# Minibinder substitutions against coenzyme Q biosynthesis protein 4 homolog

The target is coenzyme Q biosynthesis protein 4 homolog, from Pentapetalae.

Target sequence: MDTDELAYVTMRAREVHDFWHTLFDLPTNLIGETALKVIEFEQMGLPICLLSVVGGTARFSEKQRKMFYRHYFLWAIRAGMQCIDLMCVYYEQHFHEDLEDVRRKLQIVPSPIVP

Starting binder: MSRYAQLFAPYVDAFDSARSDSERDRIVDVVEDVLVALFEVLTVDDPDERRRALAELARLSREGLAEIRREADQ

The two are predicted to dock like this:
Amino acid sequence: MDTDELAYVTMRAREVHDFWHTLFDLPTNLIGETALKVIEFEQMGLPICLLSVVGGTARFSEKQRKMFYRHYFLWAIRAGMQCIDLMCVYYEQHFHEDLEDVRRKLQIVPSPIVP
Amino acid sequence: MSRYAQLFAPYVDAFDSARSDSERDRIVDVVEDVLVALFEVLTVDDPDERRRALAELARLSREGLAEIRREADQ
């Protein structure tokens, strides 16, 4: 892969990541980033994604750790199992679509409402 | 389905079926331990240590699920 292709793929990966936050209704804070990595782990099966999950949890306060395991981890496992192969989606084709319609089409289970 | 989904799927099912916060908290404690054990399997380079880490992961998950099932049957 030449330098121009690597730059494009890197930029594309960042854009897809941001869109996943919107799709799954995940905040961009530490918990939301860590929960998204669980979904990436389920989608791609890469050990590096799991290392990122544990790295994220290592930075949690005790309250954040309880919230993550109670409300986000198992949900993210289920959400990653249920959605379609998100790495094959052309997100530009969906920018003008209603978010709930996109979620239904992609089989997205958005993040839980935490009491 | 990723190969890791089979490891965590029983805990997803147990959590969804749980009827109390106490049951959910116990499931969560087991899940955290299983995740840490899996992390050790993935990060250990020594073959003997990895074999021990795999055995520990299997033991934690087996004993954790048994405990969860006993509570569900009470």

All structures and binding effects described here, however believable, are computed rather than measured.

## Trial 1

What does A5→F do in the binder's first helix?

Result: It scores below the starting design, which remains the template, the best design so far and the basis of the next trial. A5 rests against target M81, whereas phenylalanine reaches target V38, F41, E42, L50 and I77. The wider contact does not explain the loss.

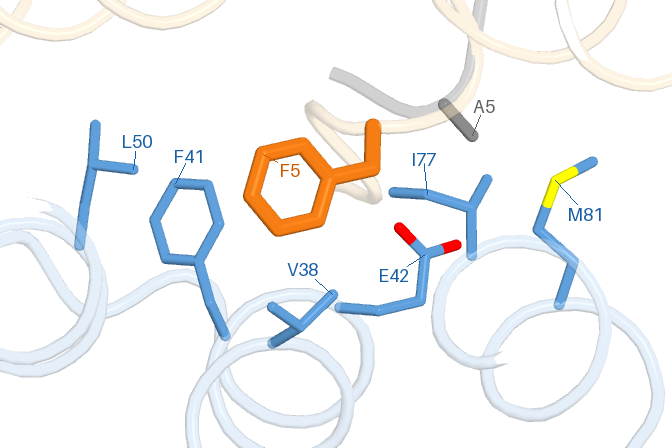
A5→F near target V38, F41, E42, L50, I77 and M81, with the old side chain gray, the new one orange and target residues blue. These views use one predicted model apiece and draw its polar contacts as dashes; a bond that most other predictions lack is treated as absent in the text.

## Trial 2

How does F15→Y + L38→K fare?

Result: Predicted affinity falls sharply. In helix 1, tyrosine keeps target L74 but trades packing against target R70 for a hydrogen bond to its backbone. In helix 2, lysine only grazes target L50, a hydrophobic partner of the leucine. Binder D21 also loses its salt bridge to target R70. Either substitution could be responsible.

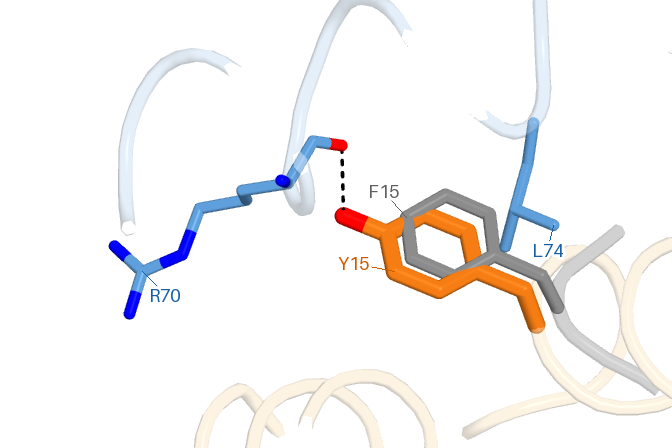
F15→Y beside target R70 and L74.

## Trial 3

What follows from S2→A + I27→V, in the opening loop and helix 2?

Result: The modelled interface deteriorates. Alanine gives up serine's light contact with target F41, E42 and G45, while valine brushes target L74 as isoleucine does. Such small differences leave the cause unclear.

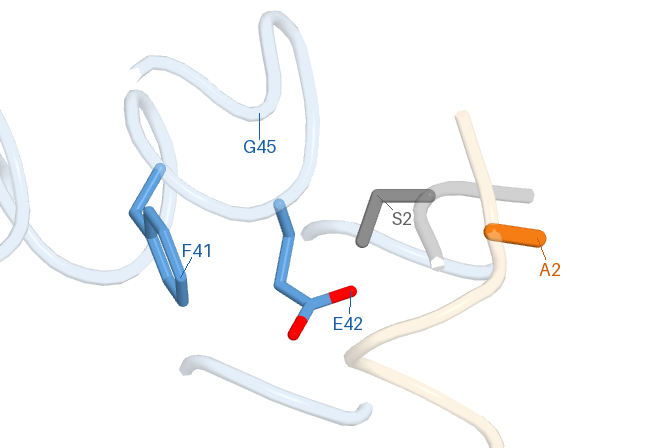
S2→A with target F41, E42 and G45.

## Trial 4

Does R24→H + D25→E in helix 2 make a difference?

Result: The pair scores about level with the template and is not kept. Histidine removes a positive charge near target R70 and hydrogen-bonds to it, but glutamate loses aspartate's salt bridge to that same arginine. The effects may cancel.

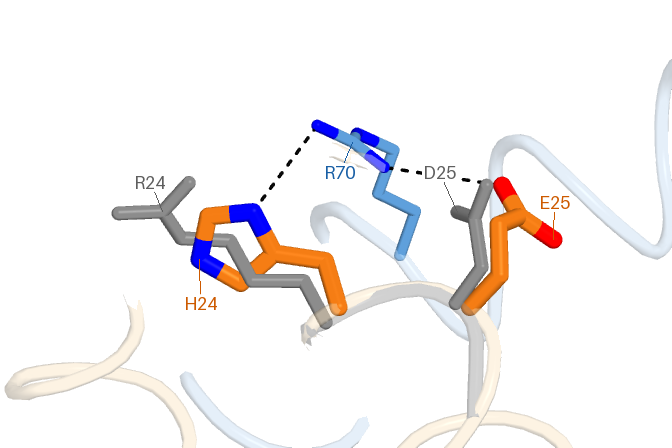
R24→H + D25→E around target R70.

## Trial 5

What happens with V28→L in helix 2?

Result: The variant is inferior by the score. Like valine, leucine lies against target Y69 and R70, but binder F15 loses its contact with that arginine. The longer side chain may crowd this patch.

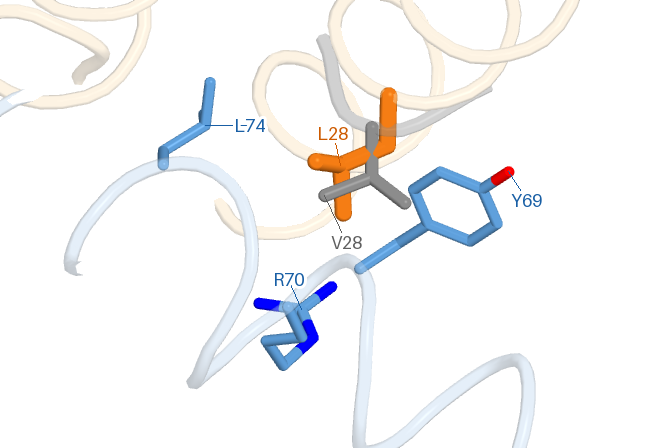
V28→L near target Y69, R70 and L74.

## Trial 6

How does the binder respond to S2→Q + Y11→L?

Result: Predicted affinity falls. The loop's glancing contact moves to target M81, and leucine in helix 1 loses tyrosine's faint touch on target L74. Among other shifts, binder D29 gains a salt bridge to target R65 while binder D25 loses one to target R70. Neither substitution can be singled out.

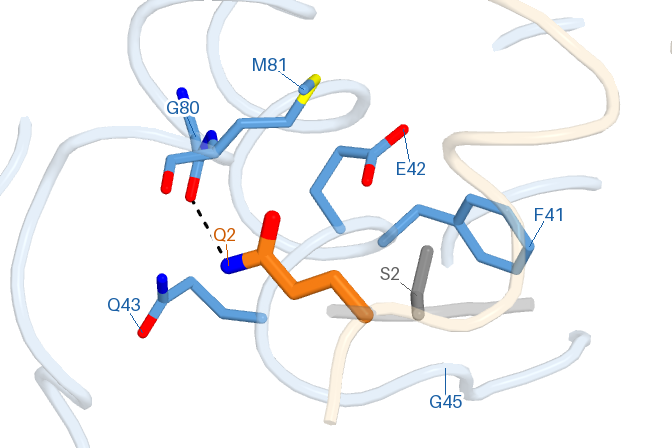
S2→Q with target F41, E42, G45 and M81.

## Trial 7

What is the effect of E32→I in helix 2?

Result: The design scores below the template. Isoleucine still meets target Y69 but cannot replace glutamate's salt bridge to target R65, which suggests that a negative charge is useful here.

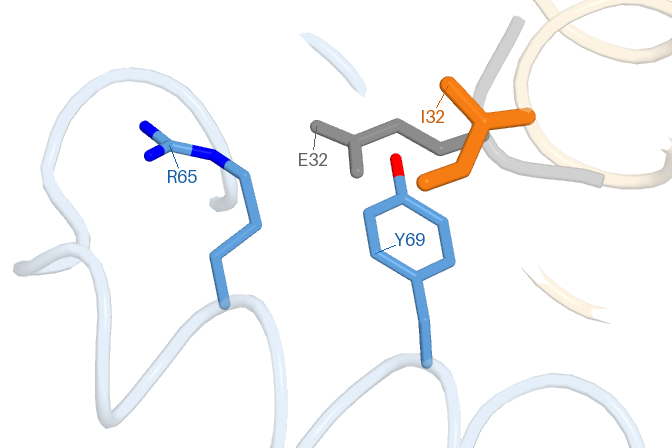
E32→I beside target R65 and Y69.

## Trial 8

What comes of E32→D + F39→E, both in helix 2?

Result: The modelled interface deteriorates greatly. Aspartate preserves the salt bridge to target R65 and adds a hydrogen bond to target Y69. Glutamate replaces an aromatic ring with a charge among target L50, L51 and V54. Shielding that charge from water is the likelier cost, though it is not tested alone.

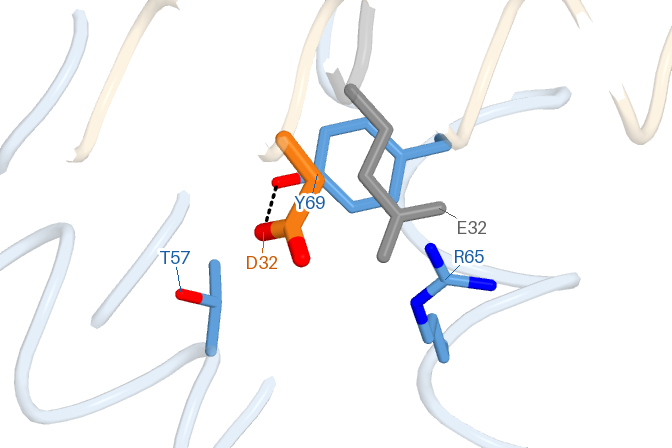
E32→D with target T57, R65 and Y69.

## Trial 9

How does F8→L in helix 1 compare with the template?

Result: It scores far below. Phenylalanine sits against target F73 and I77, and leucine retains only the latter. Binder D25 and V28 also lose contacts with target R70. The ring probably helps seat both helices on the target.

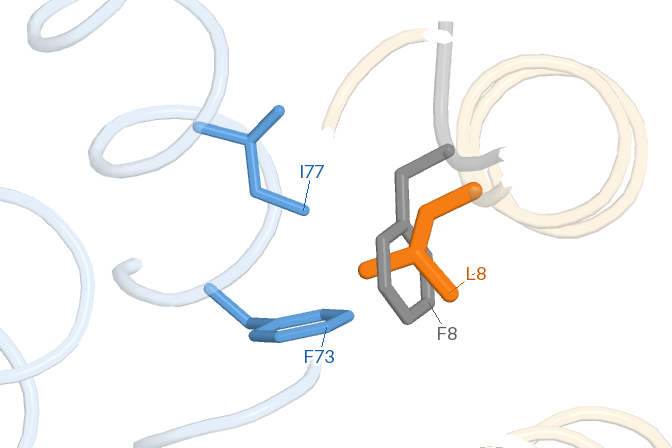
F8→L next to target F73 and I77.

## Trial 10

What does R24→N do?

Result: Predicted affinity falls steeply. Asparagine still touches target R70 and removes the pairing of like charges, while binder V12 loses target I77 and other contacts form elsewhere. These changes do not account for so large a drop.

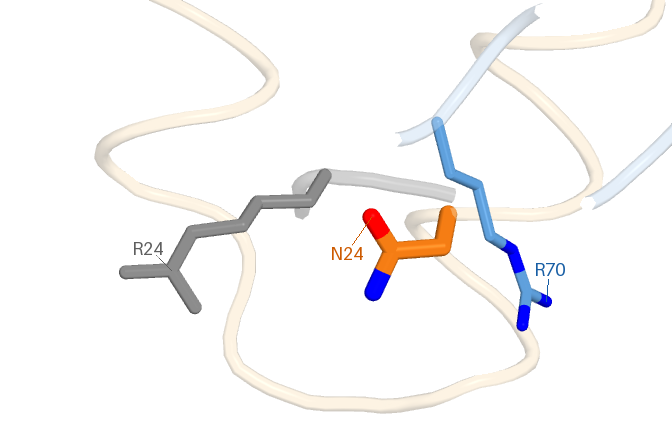
R24→N beside target R70.

## Trial 11

Where does V28→A leave the design?

Result: The modelled interface improves, and this variant becomes the template. Alanine keeps target Y69 and releases target R70, while binder Y11 settles against target L74. Given the loss with leucine, a small residue here seems to let its neighbours fit more closely.

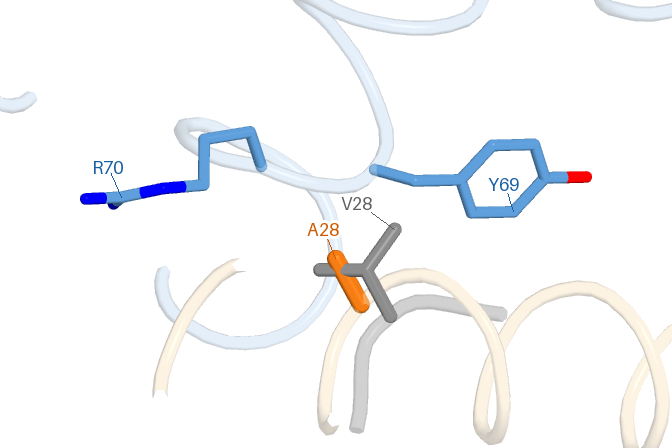
V28→A with target Y69 and R70.

## Trial 12

What happens with V12→I + V36→Y, in helices 1 and 2?

Result: The pair scores above the template, and both substitutions are carried forward. Isoleucine presents a larger hydrophobic group to valine's partners, target L74, I77 and R78. Binder V36 has no lasting contact, but tyrosine reaches target V54 and hydrogen-bonds to target T57. Either or both may supply the gain.

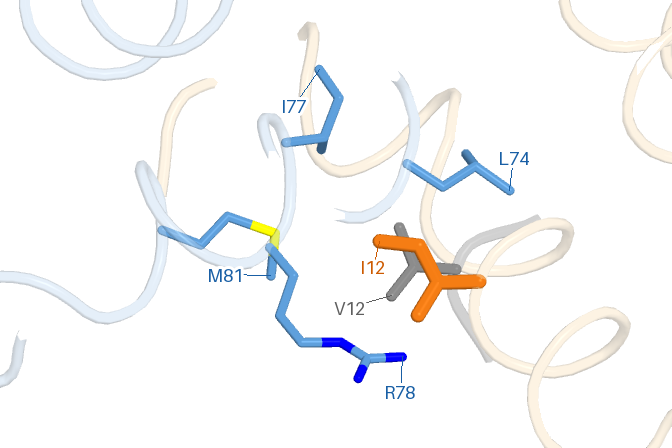
V12→I among target L74, I77, R78 and M81.

## Trial 13

How does A5→F + R24→K fare on this template?

Result: Predicted affinity is essentially unchanged, and the template stays. Phenylalanine again leaves target M81, here for V38, F41, E42 and I77. Lysine lies against target R70 without the close approach of like charges. It might offset a cost from phenylalanine, but the template has also changed since trial 1.

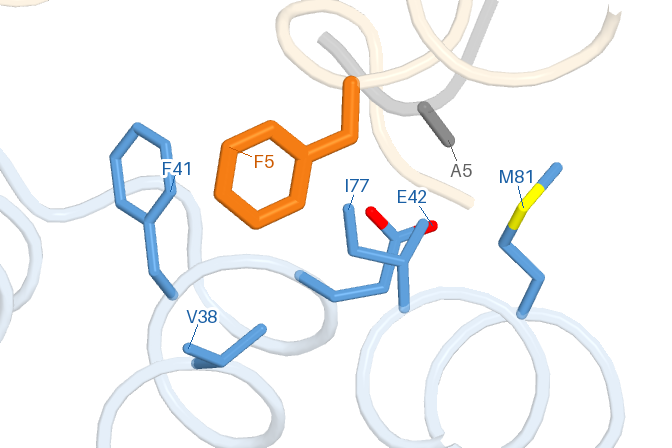
A5→F near target V38, F41, E42, I77 and M81.

## Trial 14

What is the effect of S2→T + L35→W?

Result: By the score, this design is inferior. Threonine loses the hydrogen bond that serine makes to target E42 in the current template. In helix 2, tryptophan keeps leucine's partners, target Y69 and F73, and adds target L50 and V53. The lost bond or the added bulk could be the cause.

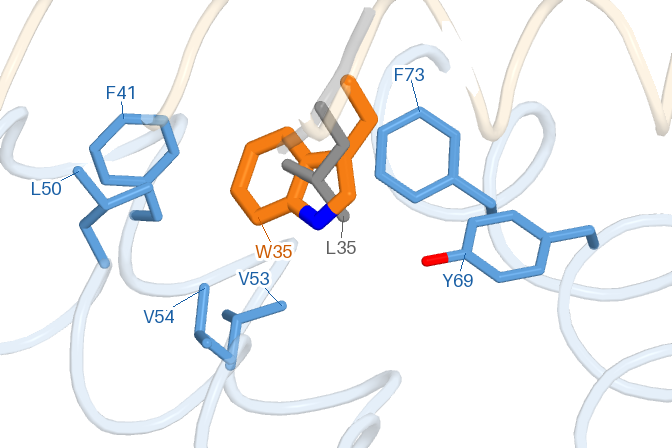
L35→W with target L50, V53, Y69 and F73.

## Trial 15

What about F8→M + L35→W?

Result: The modelled interface deteriorates. Tryptophan adds target V53 and V54 and a hydrogen bond to target Y69. Methionine keeps target I77 but loses target F73, as leucine does in trial 9. This fits a need for a ring at binder position 8, although tryptophan may share the blame.

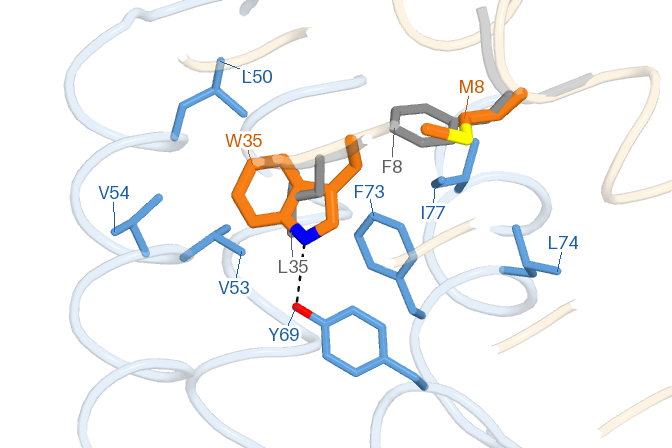
F8→M + L35→W among target V53, V54, Y69, F73 and I77.

## Trial 16

What does I27→F + V31→H do in helix 2?

Result: The design is far inferior by the score. Phenylalanine finds no stable partner. Histidine keeps target F73 but exchanges target L74 for Y69, and binder D21 and R24 lose their contacts with target R70. A polar ring may suit this hydrophobic patch poorly, but its effect is not isolated.

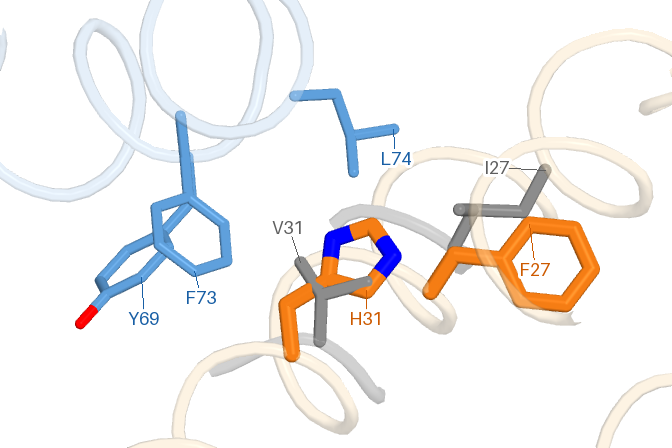
I27→F + V31→H near target Y69, F73 and L74.

## Trial 17

How does F39→V compare?

Result: It scores about the same and is not adopted. Valine keeps target L50 and V54 and loses target L51. A smaller hydrophobic residue appears sufficient here, at least with binder Y36 nearby.

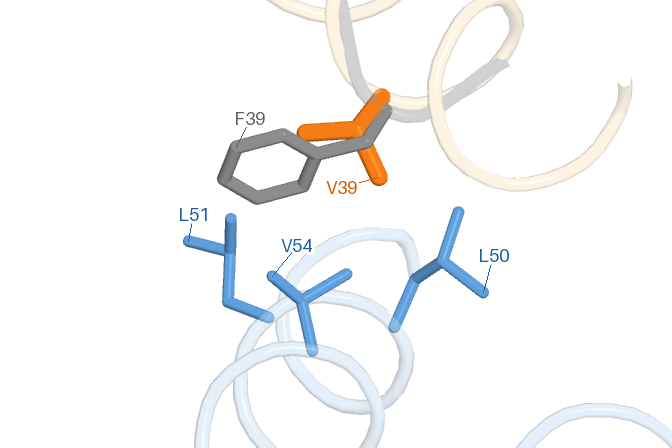
F39→V beside target L50, L51 and V54.

## What the target wants from a binder

The best design comes from trial 12. It carries V12→I + V28→A + V36→Y and scores far above the start, with a confidently predicted interface.

Final binder: MSRYAQLFAPYIDAFDSARSDSERDRIADVVEDVLYALFEVLTVDDPDERRRALAELARLSREGLAEIRREADQ

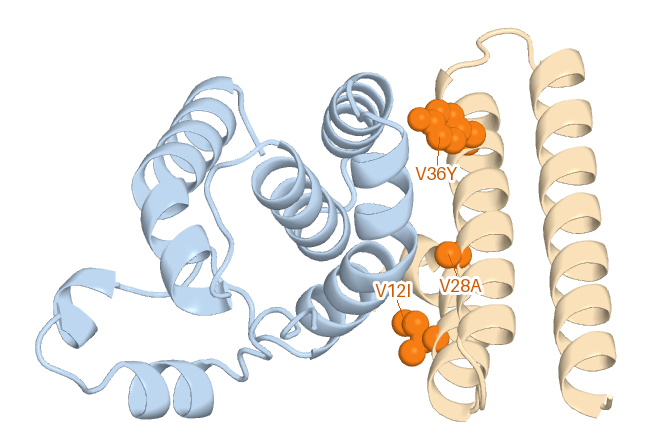
The final complex, with the target pale blue, the binder pale orange and side chains that differ from the start as orange spheres.

The predictions favor a hydrophobic face spread across two helices. Binder F8, I12, F15 and V31 cover the patch around target F73, L74 and I77, with the clearest evidence for an aromatic ring at position 8. Binder position 28 does best with a small alanine against target Y69. Binder L38, F39 and L42 gather around target L50, and position 39 tolerates valine. Binder I12 and Y36 are supported as a pair.

At the edges, the models favor keeping binder E32 opposite target R65. The best design also retains salt bridges from binder D16 to target R78 and from binder D21 and D25 to target R70.

On the binder, the predictions argue against leucine at 8 or 28, asparagine at 24, isoleucine at 32 and phenylalanine alone at 5. Paired substitutions also cast doubt on charged or polar residues at 31, 38 and 39, and on tryptophan at 35. Touching more of the target does not by itself raise predicted affinity.